Mutating a nanobody against a HutD family protein

The target is a HutD family protein from Collimonas: MRRLKFEELQATPWKNGGGVTRELHGYPAGASFDAFLWRVSIADVSQSGAFSSFPGVDRVITLLEGEGMQLSSAGGQPVLLLPLQPHRFRGEEQVSAQLEGGACRDFNLMLRRGAATGEVNVWHADRDLPHGCSLLFCAQGRWDVLTENGEQTTLEPRQTLVCDDQAGGLALRSLQGGSIVISVSINLL

The starting nanobody, numbered sequentially like the target: QVQLVESGGGLVQPGGSLRLSCVDSRSIISLYLTNWYRQAPGKERELVAALTSNGYTIYADSVKGRFTISRDNAKNTVYLQMRDLKPEDTAVYYCNLVLGERISDDPWGQGTQVTVSS

The predicted pose of the binder on its target:
Amino acid sequence: MRRLKFEELQATPWKNGGGVTRELHGYPAGASFDAFLWRVSIADVSQSGAFSSFPGVDRVITLLEGEGMQLSSAGGQPVLLLPLQPHRFRGEEQVSAQLEGGACRDFNLMLRRGAATGEVNVWHADRDLPHGCSLLFCAQGRWDVLTENGEQTTLEPRQTLVCDDQAGGLALRSLQGGSIVISVSINLL
Amino acid sequence: QVQLVESGGGLVQPGGSLRLSCVDSRSIISLYLTNWYRQAPGKERELVAALTSNGYTIYADSVKGRFTISRDNAKNTVYLQMRDLKPEDTAVYYCNLVLGERISDDPWGQGTQVTVSS
Repeated sequence: MRRLKFEELQATPWKNGGGVTRELHGYPAGASFDAFLWRVSIADVSQSGAFSSFPGVDRVITLLEGEGMQLSSAGGQPVLLLPLQPHRFRGEEQVSAQLEGGACRDFNLMLRRGAATGEVNVWHADRDLPHGCSLLFCAQGRWDVLTENGEQTTLEPRQTLVCDDQAGGLALRSLQGGSIVISVSINLL
Repeated sequence: QVQLVESGGGLVQPGGSLRLSCVDSRSIISLYLTNWYRQAPGKERELVAALTSNGYTIYADSVKGRFTISRDNAKNTVYLQMRDLKPEDTAVYYCNLVLGERISDDPWGQGTQVTVSS
């Protein structure tokens, strides 16, 4: 398992000044932005705007912070993203985000269709993951993460554990009220 | 600023062929994901084909087997070869480069008209 601290991630500003993206993980290691099989990032969004069209990729967006983000496709019905509710859309869709009250922060999973499948789950209480997961992100509070071989580590706020090379189950144990952890589970095809 | 120029559109009979070209002003097209879109009058833009920097291709179901996307790195050009054209392929065709996760970073061309009339 590899630990990442939010403040140590490279922040990449958008050209229009409307936000910043931090990559948490891309698989395989060293894959170019358009060649990954799966990729996880966090974006700070200060302006409304559209997502790039990314054919052959499934996307899952989860709002971490902010009052809300309305997603619309041209001609489609809008979807209101509320905090901590993962929303899946196809990369071919032309999707725009409108901020409901101000700046937002979102958690993004991208999956190469036909090469990887995956899920984003938000946990508010103790959870056993019998098949483990590929990545954990501490959205709020503090968590103990226990492996089947007896290893234990504490996941602090905004820390990430990359565990895509870890075999076996994990146990997630909340260390304080209001703790929230996000798991990403990937299945390579 | 990256500018994209599409060319190669025109009027063609059903069953005919056209080859569209997308060229960029900064010679970076071979380094990025290139999408081809089309937009018919009164309709939304729809993805037609895409080509990644490492050569992976994606096609819309409506054009599979008839359209081929390709790249000539020496000319910094992405092509859309269209065969067996049908009246429903009539649209303005646009290319786009994906430079980031947000479309504000991504350049678009002005489009080239393809008209298939019986």

All structures and binding effects here are computational predictions, not measurements.

A50V, in CDR2, ranks about level with the starting design, which remains the template. Valine rests against target P55 just as alanine does. Elsewhere, binder E101 gains a backbone hydrogen bond to target R59, while binder N35 loses its bond to target S53.

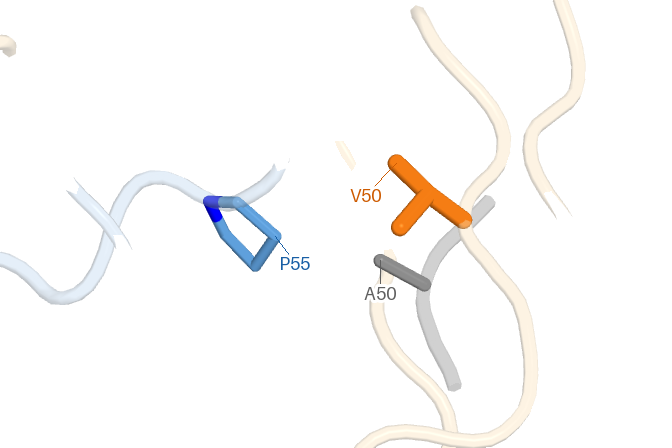
A50V beside target P55, with the old side chain gray, the new one orange and the target blue. Only one of the repeated predictions is pictured each time, with dashes for its possible hydrogen bonds; the description keeps to bonds found in a majority of the models.

L33N/I58F ranks lower. Binder L33, in CDR1, packs against target D34 and F54, and binder I58, in CDR2, against target P55 and G56. The mutant cannot be placed reliably, so either the added polarity or the bulkier ring could be responsible.

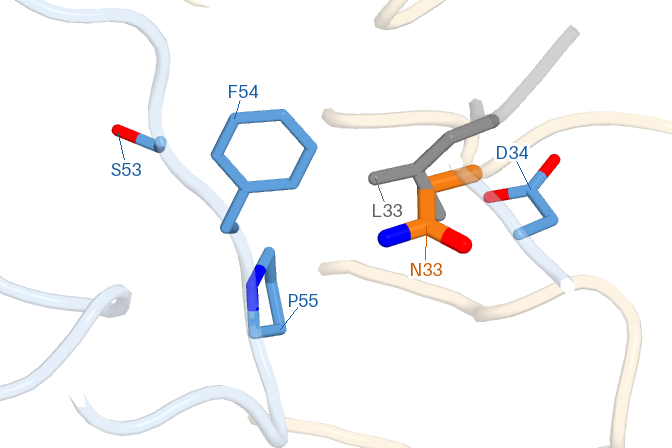
L33N with target D34, S53, F54 and P55.

N54W comes out behind in the prediction. This CDR2 asparagine only grazes target A35, and with tryptophan the binding pose becomes uncertain. So slight a contact explains little, though the large ring may be hard to accommodate.

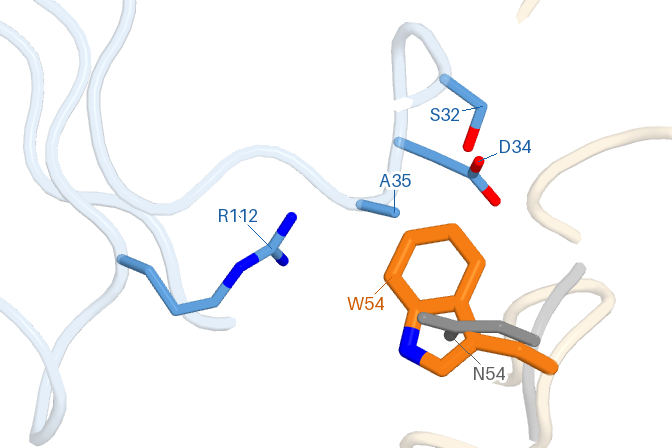
N54W laid onto the template's pose, with target S32, D34, A35 and R112.

L99F/I103P, in CDR3, ranks higher and becomes the template. Phenylalanine packs against target K15, which leucine hardly reaches. Proline, lacking a backbone NH, gives up isoleucine's hydrogen bonds to target A50 and S52 and makes only light contact. Better lysine packing or a stiffer loop may outweigh that loss, but neither mutation is tested alone.

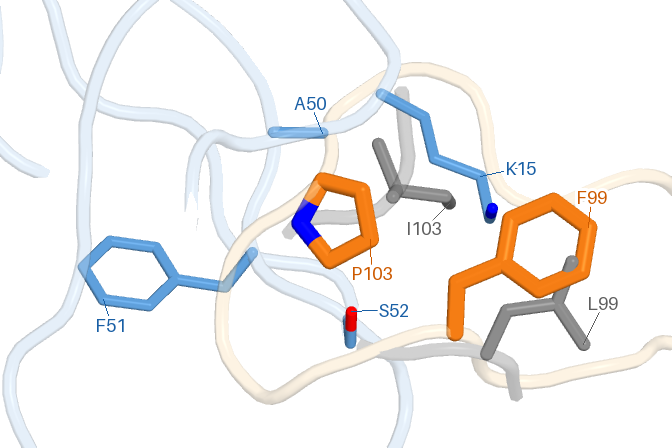
L99F/I103P with target K15, A50, F51 and S52.

A50V on this new template ranks far lower. Alanine still sits against target P55, but the valine mutant has no dependable pose. The same mutation was neutral earlier, so tolerance for bulk here seems to depend on the rest of the binder.

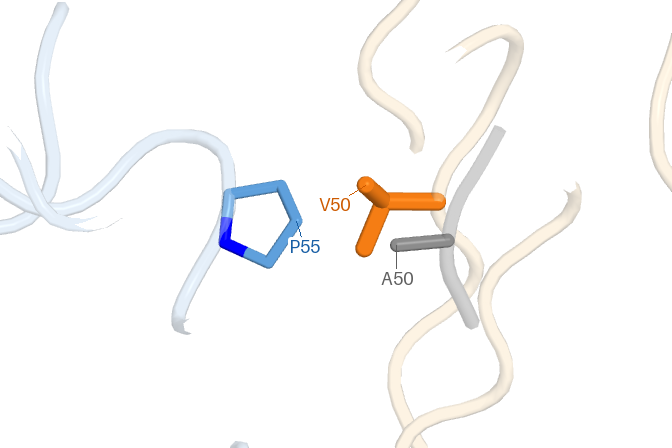
A50V in the L99F/I103P template, beside target P55.

With E101I, predicted affinity is much lower. This CDR3 glutamate forms salt bridges with target R39 and R59 and a hydrogen bond with target S41. An isoleucine side chain can do none of this, which probably explains why the model cannot settle on a complex.

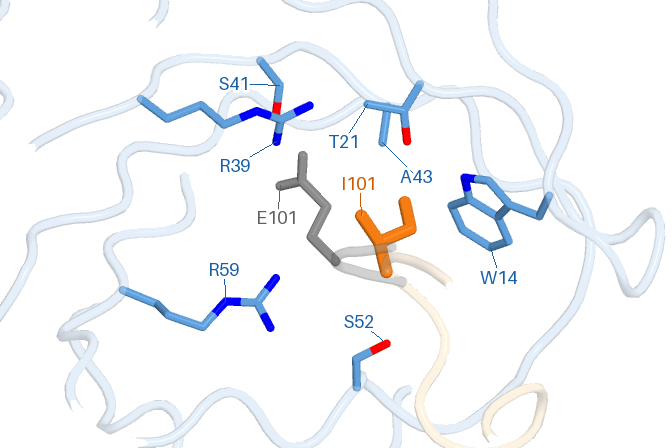
E101I laid onto the template's pose, with target T21, R39, S41 and R59.

S53D, in CDR2, comes out far behind, with an uncertain pose. The binder's serine hydrogen-bonds to target S32 and D34. Aspartate would put a negative charge beside D34, plausibly turning attraction into repulsion.

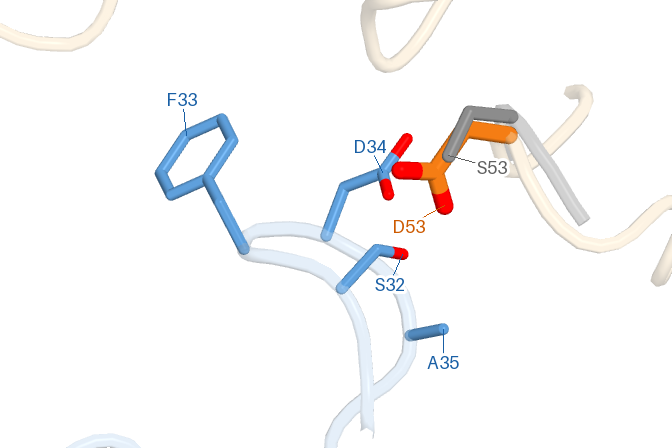
S53D laid onto the template's pose, with target S32, F33, D34 and A35.

S53G also ranks far lower and yields no reliable complex. Glycine adds neither charge nor bulk, so repulsion cannot account for both results. Together they suggest that the serine hydroxyl itself matters, as a hydrogen-bond donor to this acidic target loop.

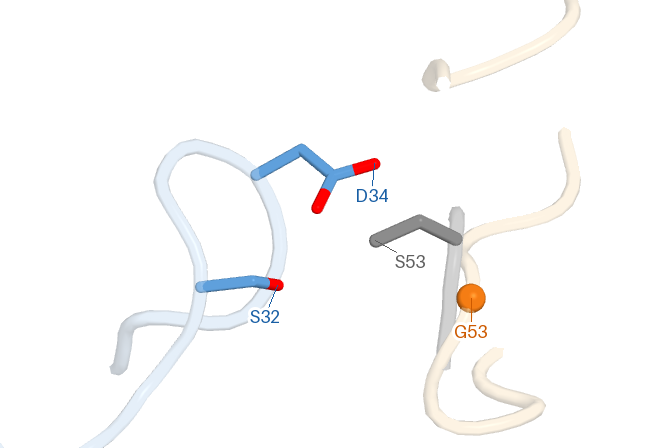
S53G laid onto the template's pose, with target S32 and D34.

For G100V/E101F, predicted affinity is much lower. In the template, the backbone of binder G100 bonds to target S52 and E101 pairs with the target's arginines; the mutant's placement is unresolved. Losing the glutamate could be enough, as E101I shows, so valine's own effect is unknown.

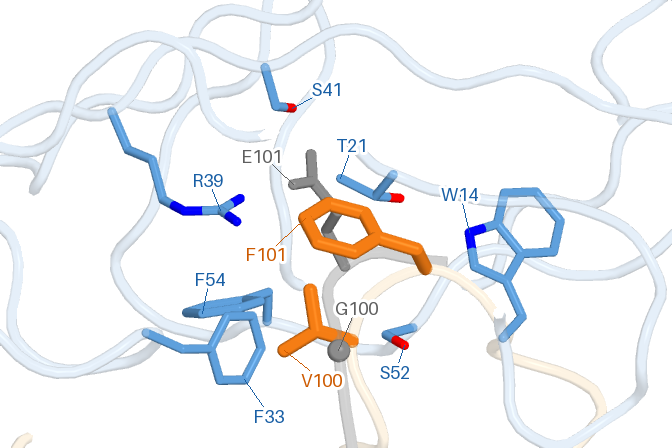
G100V/E101F laid onto the template's pose, with target R39, S41, S52 and F54.

R102Q, in CDR3, ranks lower. Arginine lies against target W14 and F51 and forms a salt bridge with target D106. Glutamine keeps the W14 contact and adds a backbone bond to target S52, but loses the others, while binder S104 loses its bond to target N16. The new contacts apparently do not compensate.

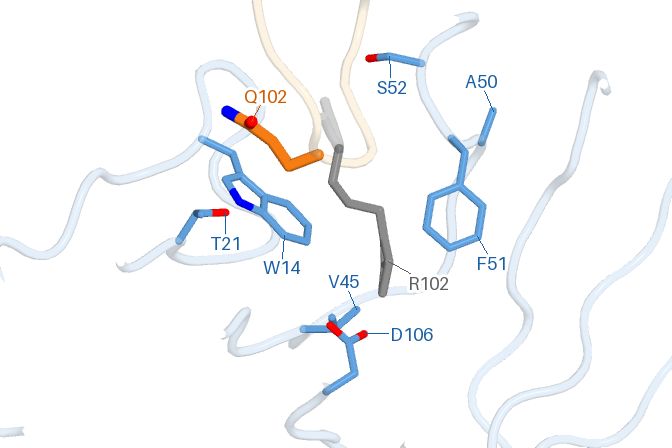
R102Q with target W14, F51, S52 and D106.

D105S comes out behind in the prediction. The CDR3 aspartate packs against target N16, whereas the shorter serine only brushes target K15. Lost packing may be the cause, perhaps along with the loss of negative charge near that lysine.

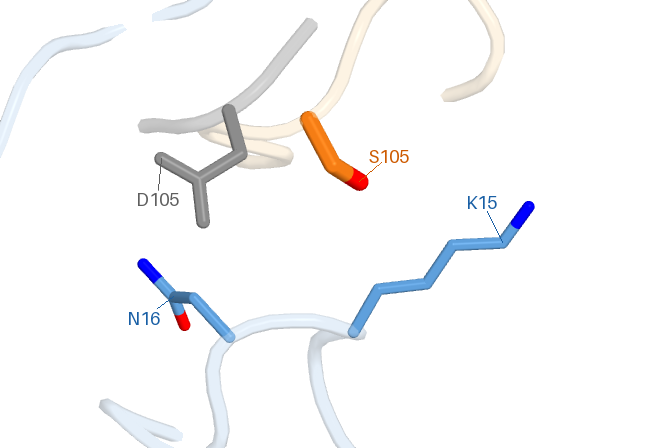
D105S with target K15 and N16.

T52Y, in CDR2, ranks higher and is carried forward. Threonine scarcely reaches target D34 and R112. Tyrosine packs against target D34 and F54 and hydrogen-bonds to the backbone of target P55, so it appears to fill unused space while finding a polar partner. Binder N35 and Y37 also gain hydrogen bonds.

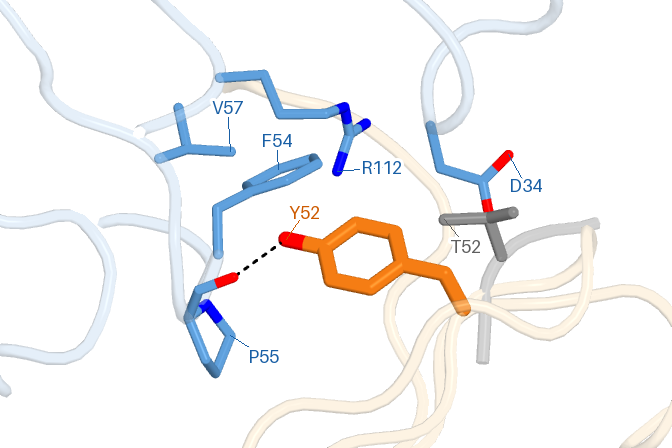
T52Y with target D34, F54, P55 and R112.

With N35S/N54Q, predicted affinity is lower. Binder N35, in CDR1, hydrogen-bonds to target S53 and packs on target P55; serine retains only a faint touch on P55. Position 54 makes marginal contact with either side chain. The contacts point to position 35, though the mutations are not separated.

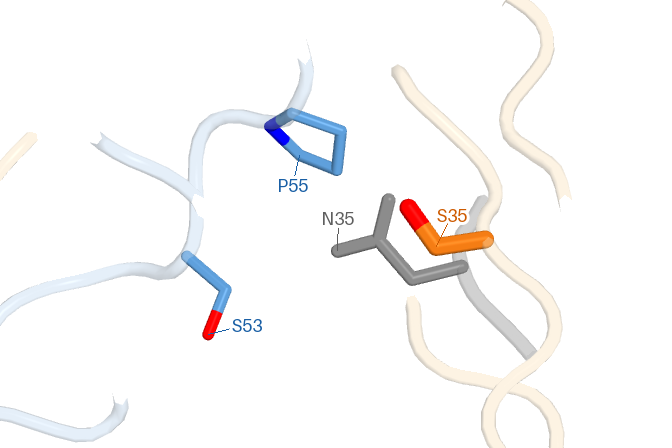
N35S with target S53 and P55.

A50M ranks far lower. Methionine replaces alanine's compact contact with target P55, and no trustworthy pose emerges. With the valine results, this suggests little spare room here, at least once L99F/I103P is present.

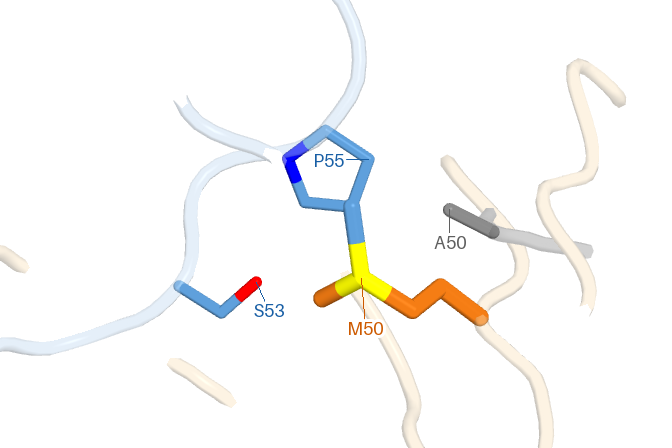
A50M with target S53 and P55.

Y52S/Y56F comes out far behind. Serine at 52 loses the packing on target F54 and the bond to target P55, keeping only a light touch on target D34. Phenylalanine at 56, also in CDR2, packs on target R112 more closely than tyrosine does. Losing the ring at 52 is the likelier cause, given T52Y, but position 56 may contribute.

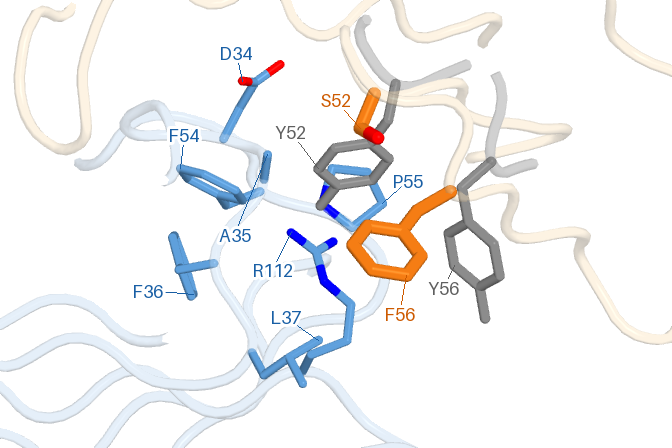
Y52S/Y56F with target D34, F54, P55 and R112.

Y52F, which removes only the hydroxyl, ranks lower. The ring still meets target D34, but both the bond to the target P55 backbone and the packing on target F54 disappear. The hydroxyl probably holds the ring in position.

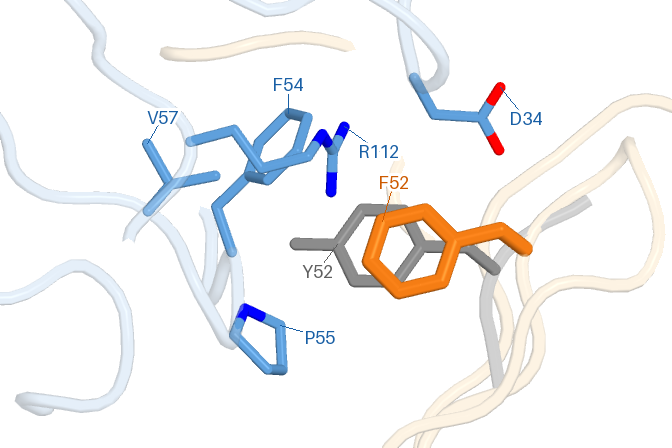
Y52F with target D34, F54 and P55.

R102G ranks far higher and becomes the template. Arginine packs on target W14 and F51 and pairs with target D106, but also sits close to the like-charged target R59. Glycine gives up those contacts and bonds through its backbone to target S52, while binder Q1 and I28 gain contacts with target N16 and K15. Relief of repulsion may help, yet neutral glutamine ranked lower on an earlier template. Glycine's small size and flexibility therefore seem important, perhaps letting CDR3 settle closer.

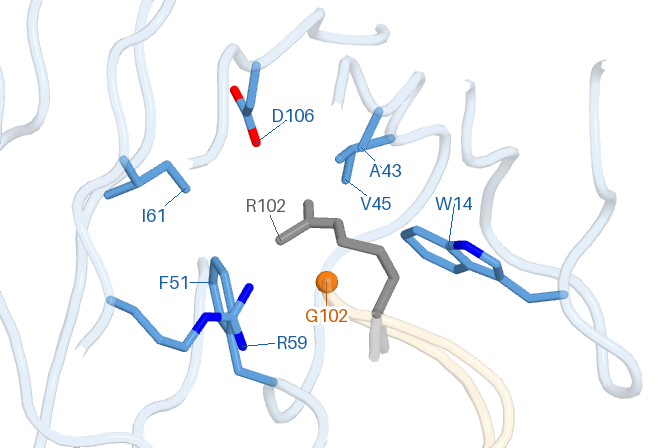
R102G with target W14, F51, R59 and D106.

The best design carries T52Y/L99F/R102G/I103P and ranks far above the start, with a confidently predicted interface: QVQLVESGGGLVQPGGSLRLSCVDSRSIISLYLTNWYRQAPGKERELVAALYSNGYTIYADSVKGRFTISRDNAKNTVYLQMRDLKPEDTAVYYCNLVFGEGPSDDPWGQGTQVTVSS

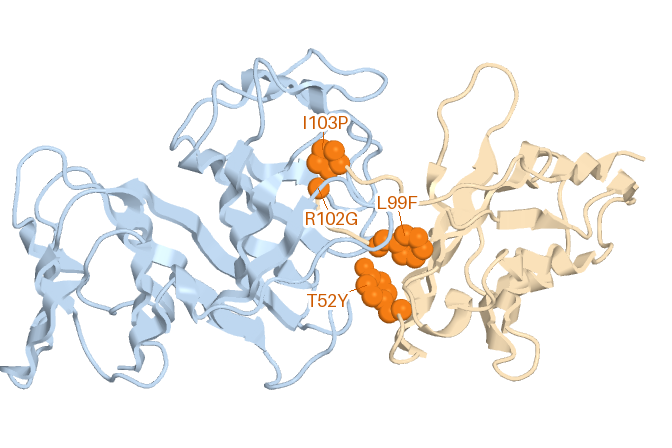
The final complex, with the target pale blue, the binder pale orange and the changed side chains as orange spheres.

The predictions favor a binder whose CDR3 places a glutamate at 101, pairing with target R39 and hydrogen-bonding to target T21, S41 and N108. Glycines at 100 and 102 flank it and bond through their backbones to target S52. F99 against target K15 and N16, and P103 against target V45 and F51, are supported as a pair. Aspartate is preferred to serine at 105, beside target N16.

Around target F54 and P55, the predictions favor tyrosine at binder position 52, for both its ring and its hydroxyl, and a small alanine at 50. Binder S53 should keep its hydroxyl for target S32 and D34. Binder L33, N35 and I58 also seem worth keeping, though each was changed only alongside another mutation.

The changes to avoid, according to these predictions, are hydrophobic replacements for the glutamate at 101, long side chains at 102, extra bulk at 50, tryptophan at 54, and loss of the hydroxyl at 52 or 53.